Designing an antibody Fv against a Porphyromonas MmcQ-like protein

A phenylalanine in a proline-rich loop marks this site on the MmcQ-like protein from Porphyromonas, with aromatic and charged residues nearby. All structures and outcomes here are computed predictions, not assay measurements.

Target sequence: MNGISQIDELCRQLPYCEADAPFGPEVVTYRLSRRIFALLWLEHDPGMVSLKVNPDLIEPLLDRHSDLQPAFHLNKKHWIQLELPTSESEEWIARLLRHSYAQVWRKLPKVQQRLLPLGIEIYNQAQNEQDLL

Starting Fv: VH: QITLKESGPTLVKPTQTLTLTCTVSGFSLEDYIINWIRQPPGKALEWLGVIIEPRVIFYNAAFMSRLTITKDNSKNQVVLTMNNMDPVDTATYYCARPDDSIPKSYFAYWGQGTLVTVSS VL: DIQMTQSPSSLSASVGDRVTITCKASQDIRDFLAWYQQKPGKAPKLLIYDATSRFTGVPDRFSGSGYGTDFTFTISSLQPEDIATYFCQQLSFKSTTFGQGTKLEIK

The predicted pose of the binder on its target:
Amino acid sequence: MNGISQIDELCRQLPYCEADAPFGPEVVTYRLSRRIFALLWLEHDPGMVSLKVNPDLIEPLLDRHSDLQPAFHLNKKHWIQLELPTSESEEWIARLLRHSYAQVWRKLPKVQQRLLPLGIEIYNQAQNEQDLL
Amino acid sequence: QITLKESGPTLVKPTQTLTLTCTVSGFSLEDYIINWIRQPPGKALEWLGVIIEPRVIFYNAAFMSRLTITKDNSKNQVVLTMNNMDPVDTATYYCARPDDSIPKSYFAYWGQGTLVTVSS
Amino acid sequence: DIQMTQSPSSLSASVGDRVTITCKASQDIRDFLAWYQQKPGKAPKLLIYDATSRFTGVPDRFSGSGYGTDFTFTISSLQPEDIATYFCQQLSFKSTTFGQGTKLEIK
């Protein structure tokens, strides 16, 4: 099953990912151009990762994936959380992480997007949101 | 010049709702997190919460049932709302932000603070 | 909640003295600790972050040490302008907390 270490590795593989603990040792944030795309909760039981998603996907994702829950402490319209360890495939987890990354990427100013050319590849890989369902 | 300034009522009656505004200048509010901290007279500072983005807010668990923090980037304002005020909530209220050179969110820049007194 | 126990609560010292203030955390906080100076009627000023690092513009006489649960703040040679209350702060998502402060006075 995929746990905290696996999620950390997958997040760090995304281009330009900056990982740190700006709010304390119990949560790792993963950022693109200073904007958070994932939070990994290290001292929660069960463990979890919080991710940005297209609001239209929140209810379908919750209905189809038992390890997903409404976000805790975050805006439930835009955030979802995945309980860890999870039996979901590494491939599906990677698609969910790329989706969250793409939600941040699409809102960056165009000048910033041009300075981060590898982000275009991740954004393009996330273009089919139905693949998450 | 980075500035933060708290404004709002200085006297509130018990059970009323407090609304405070942090007005910022010298930086783009869109790019920075804002914390609220308070200090009861003669006592330790108490962290209330942080707003990172309009939809990413963390509250101190002890206060979260009574707090709302909102961020309006176009007005350079962060607003704290605290319901059901009690005399024990009398304190100086501060807003604060971190410094860019520090990876962790310590409180590098503070407003001057505003004293809010809760009494009948 | 992580409690920060700060000591002493007050301290008198002469100009030129070495001053030491301690904070103890109720659990391991690694180096997620800061020290602040607060003068009467003013907001705190950040002095030390990550237990040991001086913030920009902070004089060399201020230093911090420690890791885990036991932390020390030192003024190597006390100056008249150092009259203030000093606070430690642990940084935590769940509940960032502060020590109750040490009031420093000049004899």

HC and LC mark the binder's heavy and light chains, and numbering runs sequentially along each chain.

The first variant changes F to K at position 93 in LC CDR3. The phenylalanine lies against target E26, V27, W41 and H73, while its backbone hydrogen-bonds to F23 and E26. Is the variant predicted to bind better or worse than the start?

Result: Far worse. The lysine variant cannot be placed reliably, so its contacts are unknown. A positive charge probably suits this partly hydrophobic patch poorly.

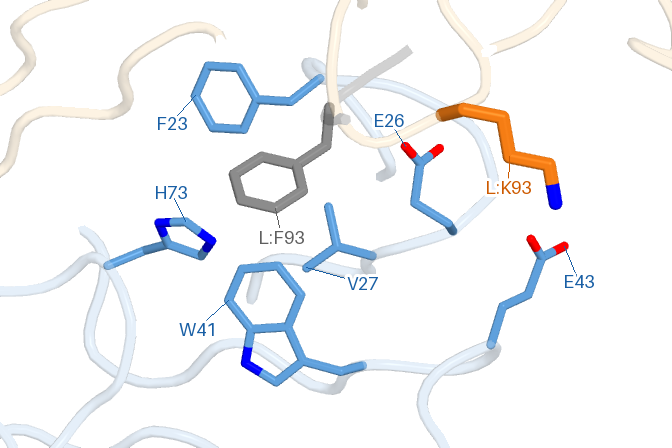
LC F to K at position 93, overlaid on the earlier pose near target F23, E26 and W41, with the old side chain gray, the new one orange and target residues blue. Here and below, any dashes link polar atoms that lie close in one sampled model; the discussion ignores those that don't recur across predictions.

LC F32, in CDR1, rests on target A21, G24 and P25. Does F to W at position 32 tighten or loosen the modelled complex?

Result: It loosens the modelled complex. No dependable pose emerges, but the larger ring may fit badly against this turn of the target backbone.

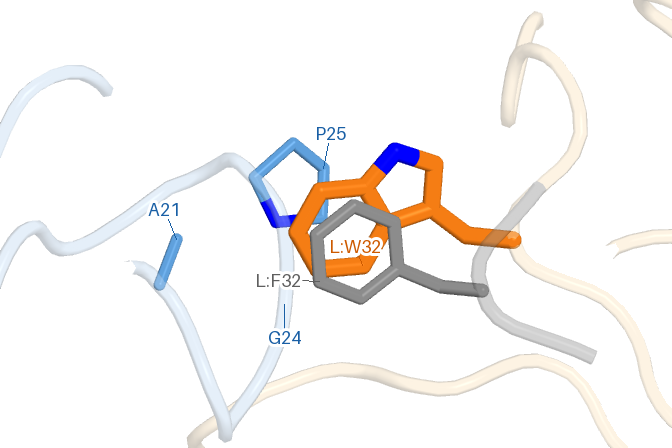
LC F to W at position 32, beside target A21, G24 and P25.

LC L91, in CDR3, touches target F23. Does L to N at position 91 hurt or help predicted binding?

Result: It hurts badly, and the predicted pose becomes uncertain. A polar amide is probably a poor substitute for leucine beside an aromatic ring.

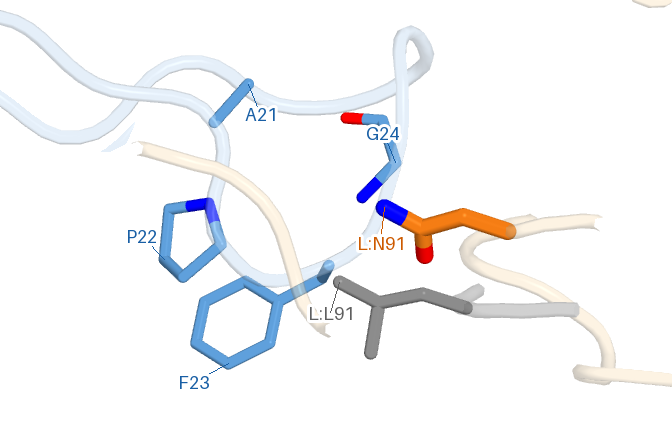
LC L to N at position 91, beside target P22, F23 and G24.

HC R55, in CDR2, contacts and hydrogen-bonds to target N75 and H78, and lies near K107. Is R to D at position 55 a predicted downgrade?

Result: No, an upgrade, and it is carried forward. Aspartate still touches target N75 and H78, and adds a salt bridge to K52 and a hydrogen bond to W79. Reversing the charge likely replaces repulsion from K107 with attraction to K52.

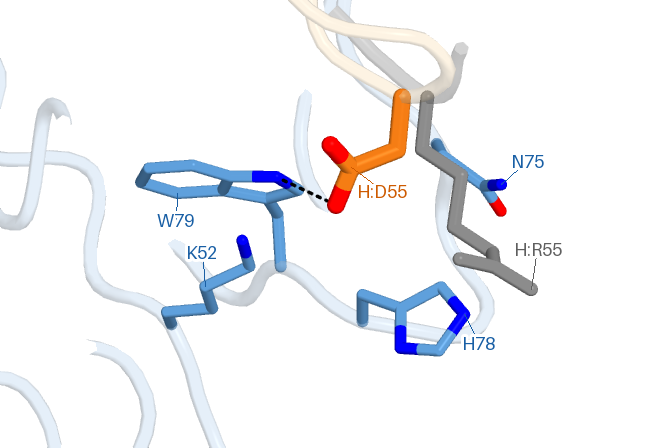
HC R to D at position 55, among target K52, N75, H78 and W79.

HC P103, in CDR3, only grazes target D20 and P22. With P to K at position 103, is binding expected to be better or worse than in the best design so far?

Result: Better; predicted binding improves, and the lysine stays. It too only grazes those residues, while HC I52 loses contact with target I36. The contacts do not explain the gain, though attraction to D20 or a freer backbone might.

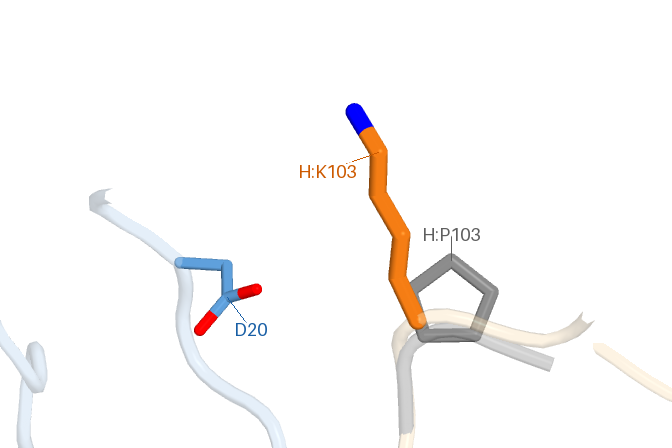
HC P to K at position 103, near target D20.

LC F93 now sits against target E26, V27 and W41, with a backbone hydrogen bond to F23. Does F to R at position 93 tighten or loosen the modelled complex?

Result: It loosens the modelled complex greatly. Arginine keeps the backbone bond and adds one to target E26, but loses V27. New hydrogen bonds elsewhere do not compensate. As with lysine, positive charge seems unwelcome beside target W41.

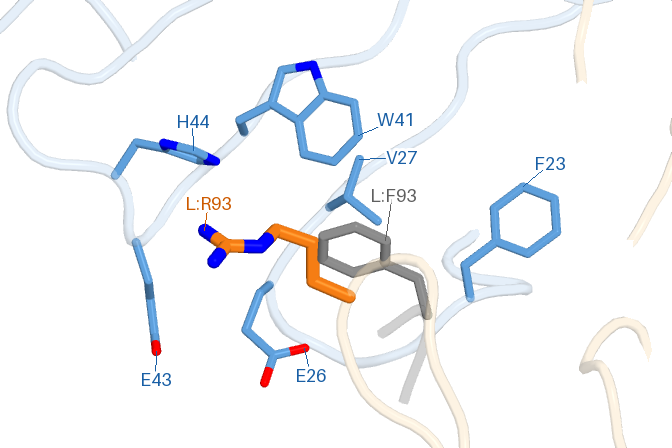
LC F to R at position 93, near target F23, E26, V27 and W41.

HC K104, in CDR3, brushes target A21 and P22. Does K to I at position 104 hurt or help predicted binding?

Result: It hurts. Isoleucine settles against target P22, and several HC CDR2 contacts shift. Closer packing apparently cannot replace a flexible, charged side chain here.

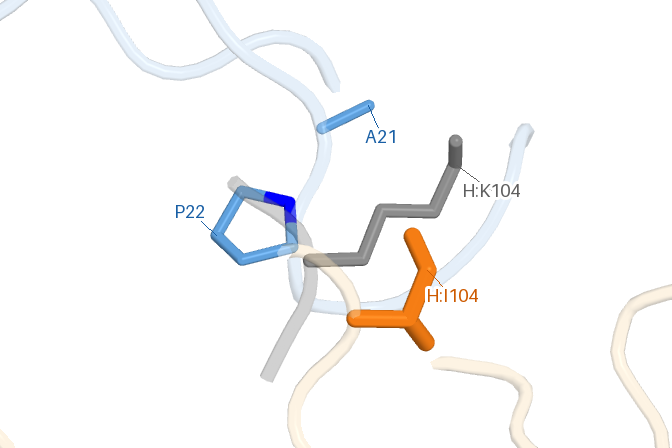
HC K to I at position 104, beside target A21 and P22.

HC E53, in CDR2, forms a salt bridge with target K52, hydrogen-bonds to the I36 backbone and touches R35. Should E to L at position 53 count as a predicted downgrade?

Result: Yes, a large one. Leucine makes no lasting target contact, and HC D55 loses its hydrogen bond to target W79. The carboxylate probably anchors this loop in a way a hydrocarbon cannot.

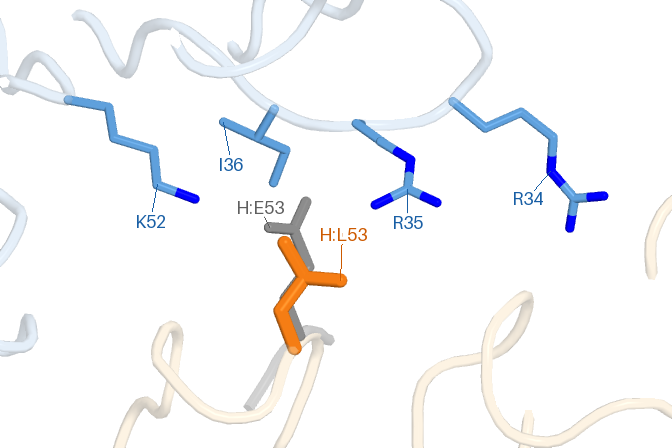
HC E to L at position 53, near target R35, I36 and K52.

LC R30, in CDR1, leans on target P25. Does R to N at position 30 make predicted binding better or worse?

Result: Neither, it is about the same, so arginine stays. Asparagine hardly reaches P25, suggesting that this contact contributes little.

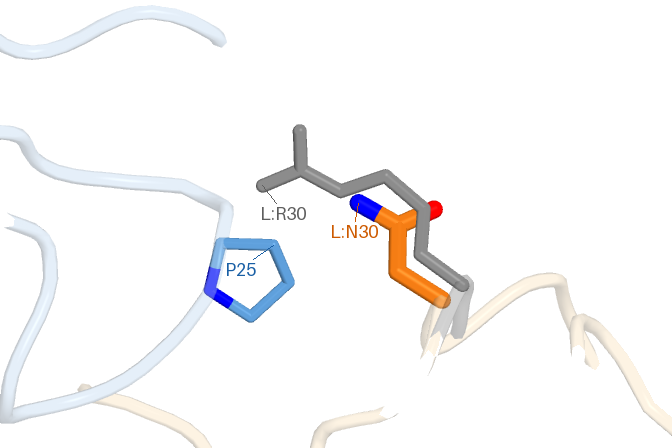
LC R to N at position 30, beside target P25.

HC D100, in CDR3, forms a salt bridge with target R34. Does D to S at position 100 tighten or loosen the modelled complex?

Result: Neither; modelled binding is essentially unchanged, and aspartate stays. Serine has no stable target contact, while the HC D55 backbone gains a hydrogen bond to target W79. The bridge may be worth little, or the new bond may offset its loss.

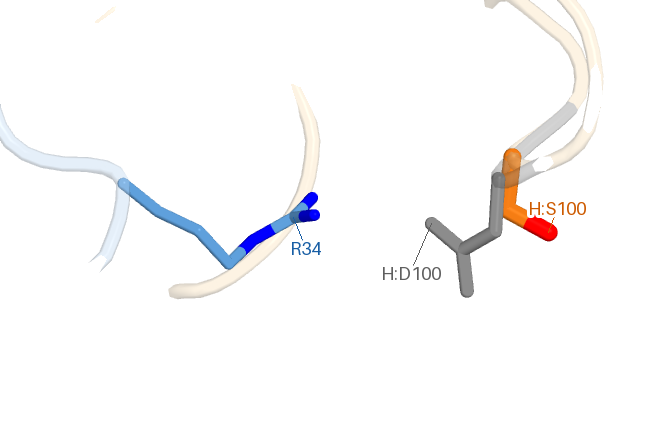
HC D to S at position 100, near target R34.

HC S105, in CDR3, hydrogen-bonds to the backbone of target P22 and touches F23. Does S to N at position 105 hurt or help predicted binding?

Result: It helps, and joins the best design so far. Asparagine keeps the backbone-to-backbone bond and the F23 contact but lacks serine's side-chain bond to P22. No new contact accounts for the improvement.

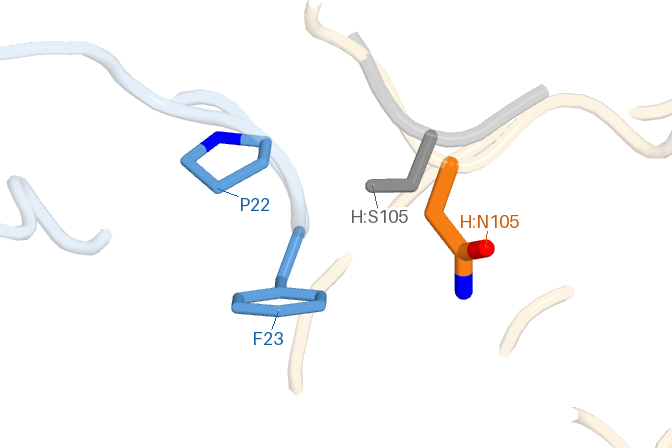
HC S to N at position 105, beside target P22 and F23.

HC K104 still skims target A21 and P22. Is K to R at position 104 a predicted downgrade?

Result: No, essentially a lateral move, and lysine stays. Arginine lies against target P22 as isoleucine does, so its retained charge and flexibility may be why it is tolerated.

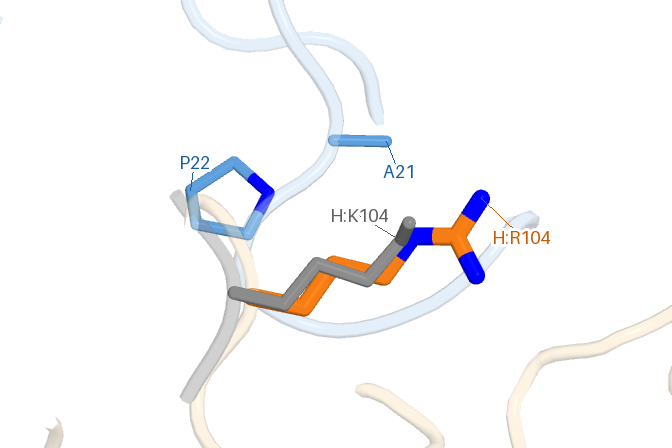
HC K to R at position 104, beside target A21 and P22.

Another variant changes that same lightly touching HC lysine, K to F at position 104. Is it expected to bind better or worse?

Result: Far worse; predicted binding drops sharply. The ring meets target A21, but HC I33 and N105 lose target F23, and HC D100 loses its salt bridge. A bulky hydrophobe may displace the loop.

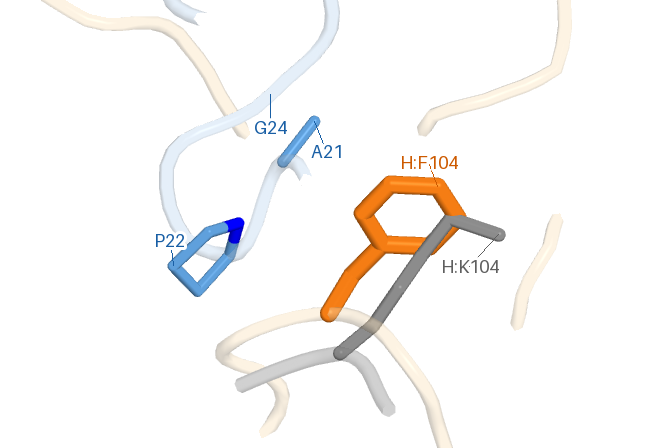
HC K to F at position 104, near target A21, P22 and G24.

Four mutations come together: I to E at position 33 in HC CDR1 and, in the LC, R to I at position 30, F to Y at position 93 and K to A at position 94. Beforehand, HC I33 touches target F23, while LC R30 and K94 graze target P25 and E26 respectively. LC F93 contacts target E26, W41 and H73, with backbone bonds to F23 and E26. Does the set tighten or loosen the modelled complex?

Result: It tightens the modelled complex, and all four are kept. HC E33 still touches target F23, LC I30 grazes P25, and LC A94 has no persistent contact. LC Y93 lies against target F23, E26 and W41, keeping its backbone bond to F23. Elsewhere, HC V50 reaches target F23, HC K104 closes on P22, and LC S92 hydrogen-bonds to E26. A snugger fit around the target loop may explain the gain, but no single mutation can be credited.

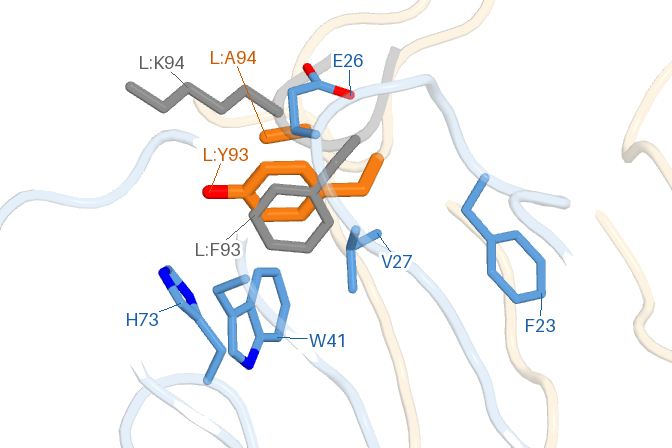
LC F to Y at position 93 and K to A at position 94, near target F23, E26, W41 and H73.

With LC Y93 against target F23, E26 and W41, does Y to V at position 93 hurt or help predicted binding?

Result: Neither, and tyrosine stays. Valine preserves those contacts and the backbone bond to target F23, adding contact with V27 and a backbone bond to E26. An uncharged, hydrophobic side chain seems sufficient here, even without a ring.

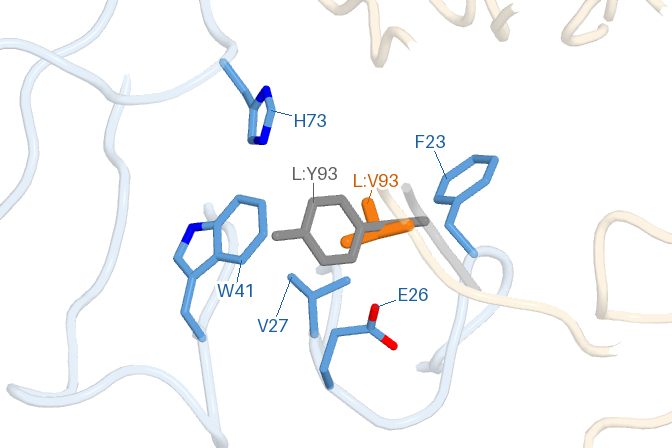
LC Y to V at position 93, near target F23, E26, V27 and W41.

HC V56, in CDR2, nestles against target L74 and W79. Is V to W at position 56 a predicted downgrade?

Result: Yes, a severe one. Tryptophan touches target F23, L39 and L74 but not W79, and LC Y93 no longer rests on F23. The large ring probably crowds a space suited to valine.

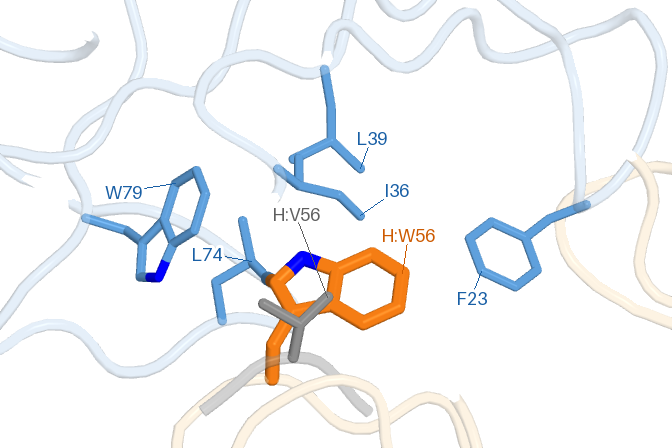
HC V to W at position 56, among target F23, L39, L74 and W79.

The overall best design carries HC E33, D55, K103 and N105 with LC I30, Y93 and A94, and is predicted to bind far better than the start.

Final Fv: VH: QITLKESGPTLVKPTQTLTLTCTVSGFSLEDYEINWIRQPPGKALEWLGVIIEPDVIFYNAAFMSRLTITKDNSKNQVVLTMNNMDPVDTATYYCARPDDSIKKNYFAYWGQGTLVTVSS VL: DIQMTQSPSSLSASVGDRVTITCKASQDIIDFLAWYQQKPGKAPKLLIYDATSRFTGVPDRFSGSGYGTDFTFTISSLQPEDIATYFCQQLSYASTTFGQGTKLEIK

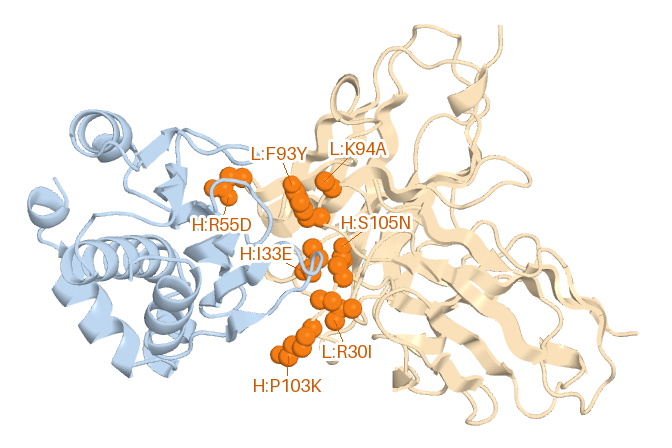
The final complex, with the target pale blue, the binder pale orange and side chains that differ from the start as orange spheres.

What does this target want from a binder? The predictions favor enclosing the target's F23 loop with leucine at LC 91, phenylalanine at LC 32 and an uncharged, hydrophobic residue at LC 93. Asparagine is preferred to serine at HC 105, whose backbone bonds to that loop. Near target K52 and W79, they favor acidic residues at HC 53 and 55 and a compact valine at HC 56. HC CDR3 does best with lysine at 103 and lysine or arginine at 104, while LC 30 and HC 100 appear more forgiving.

The predictions argue against positive charge at LC 93 or HC 55, a polar amide at LC 91, hydrophobic replacements at HC 53 or 104, and tryptophan at LC 32 or HC 56.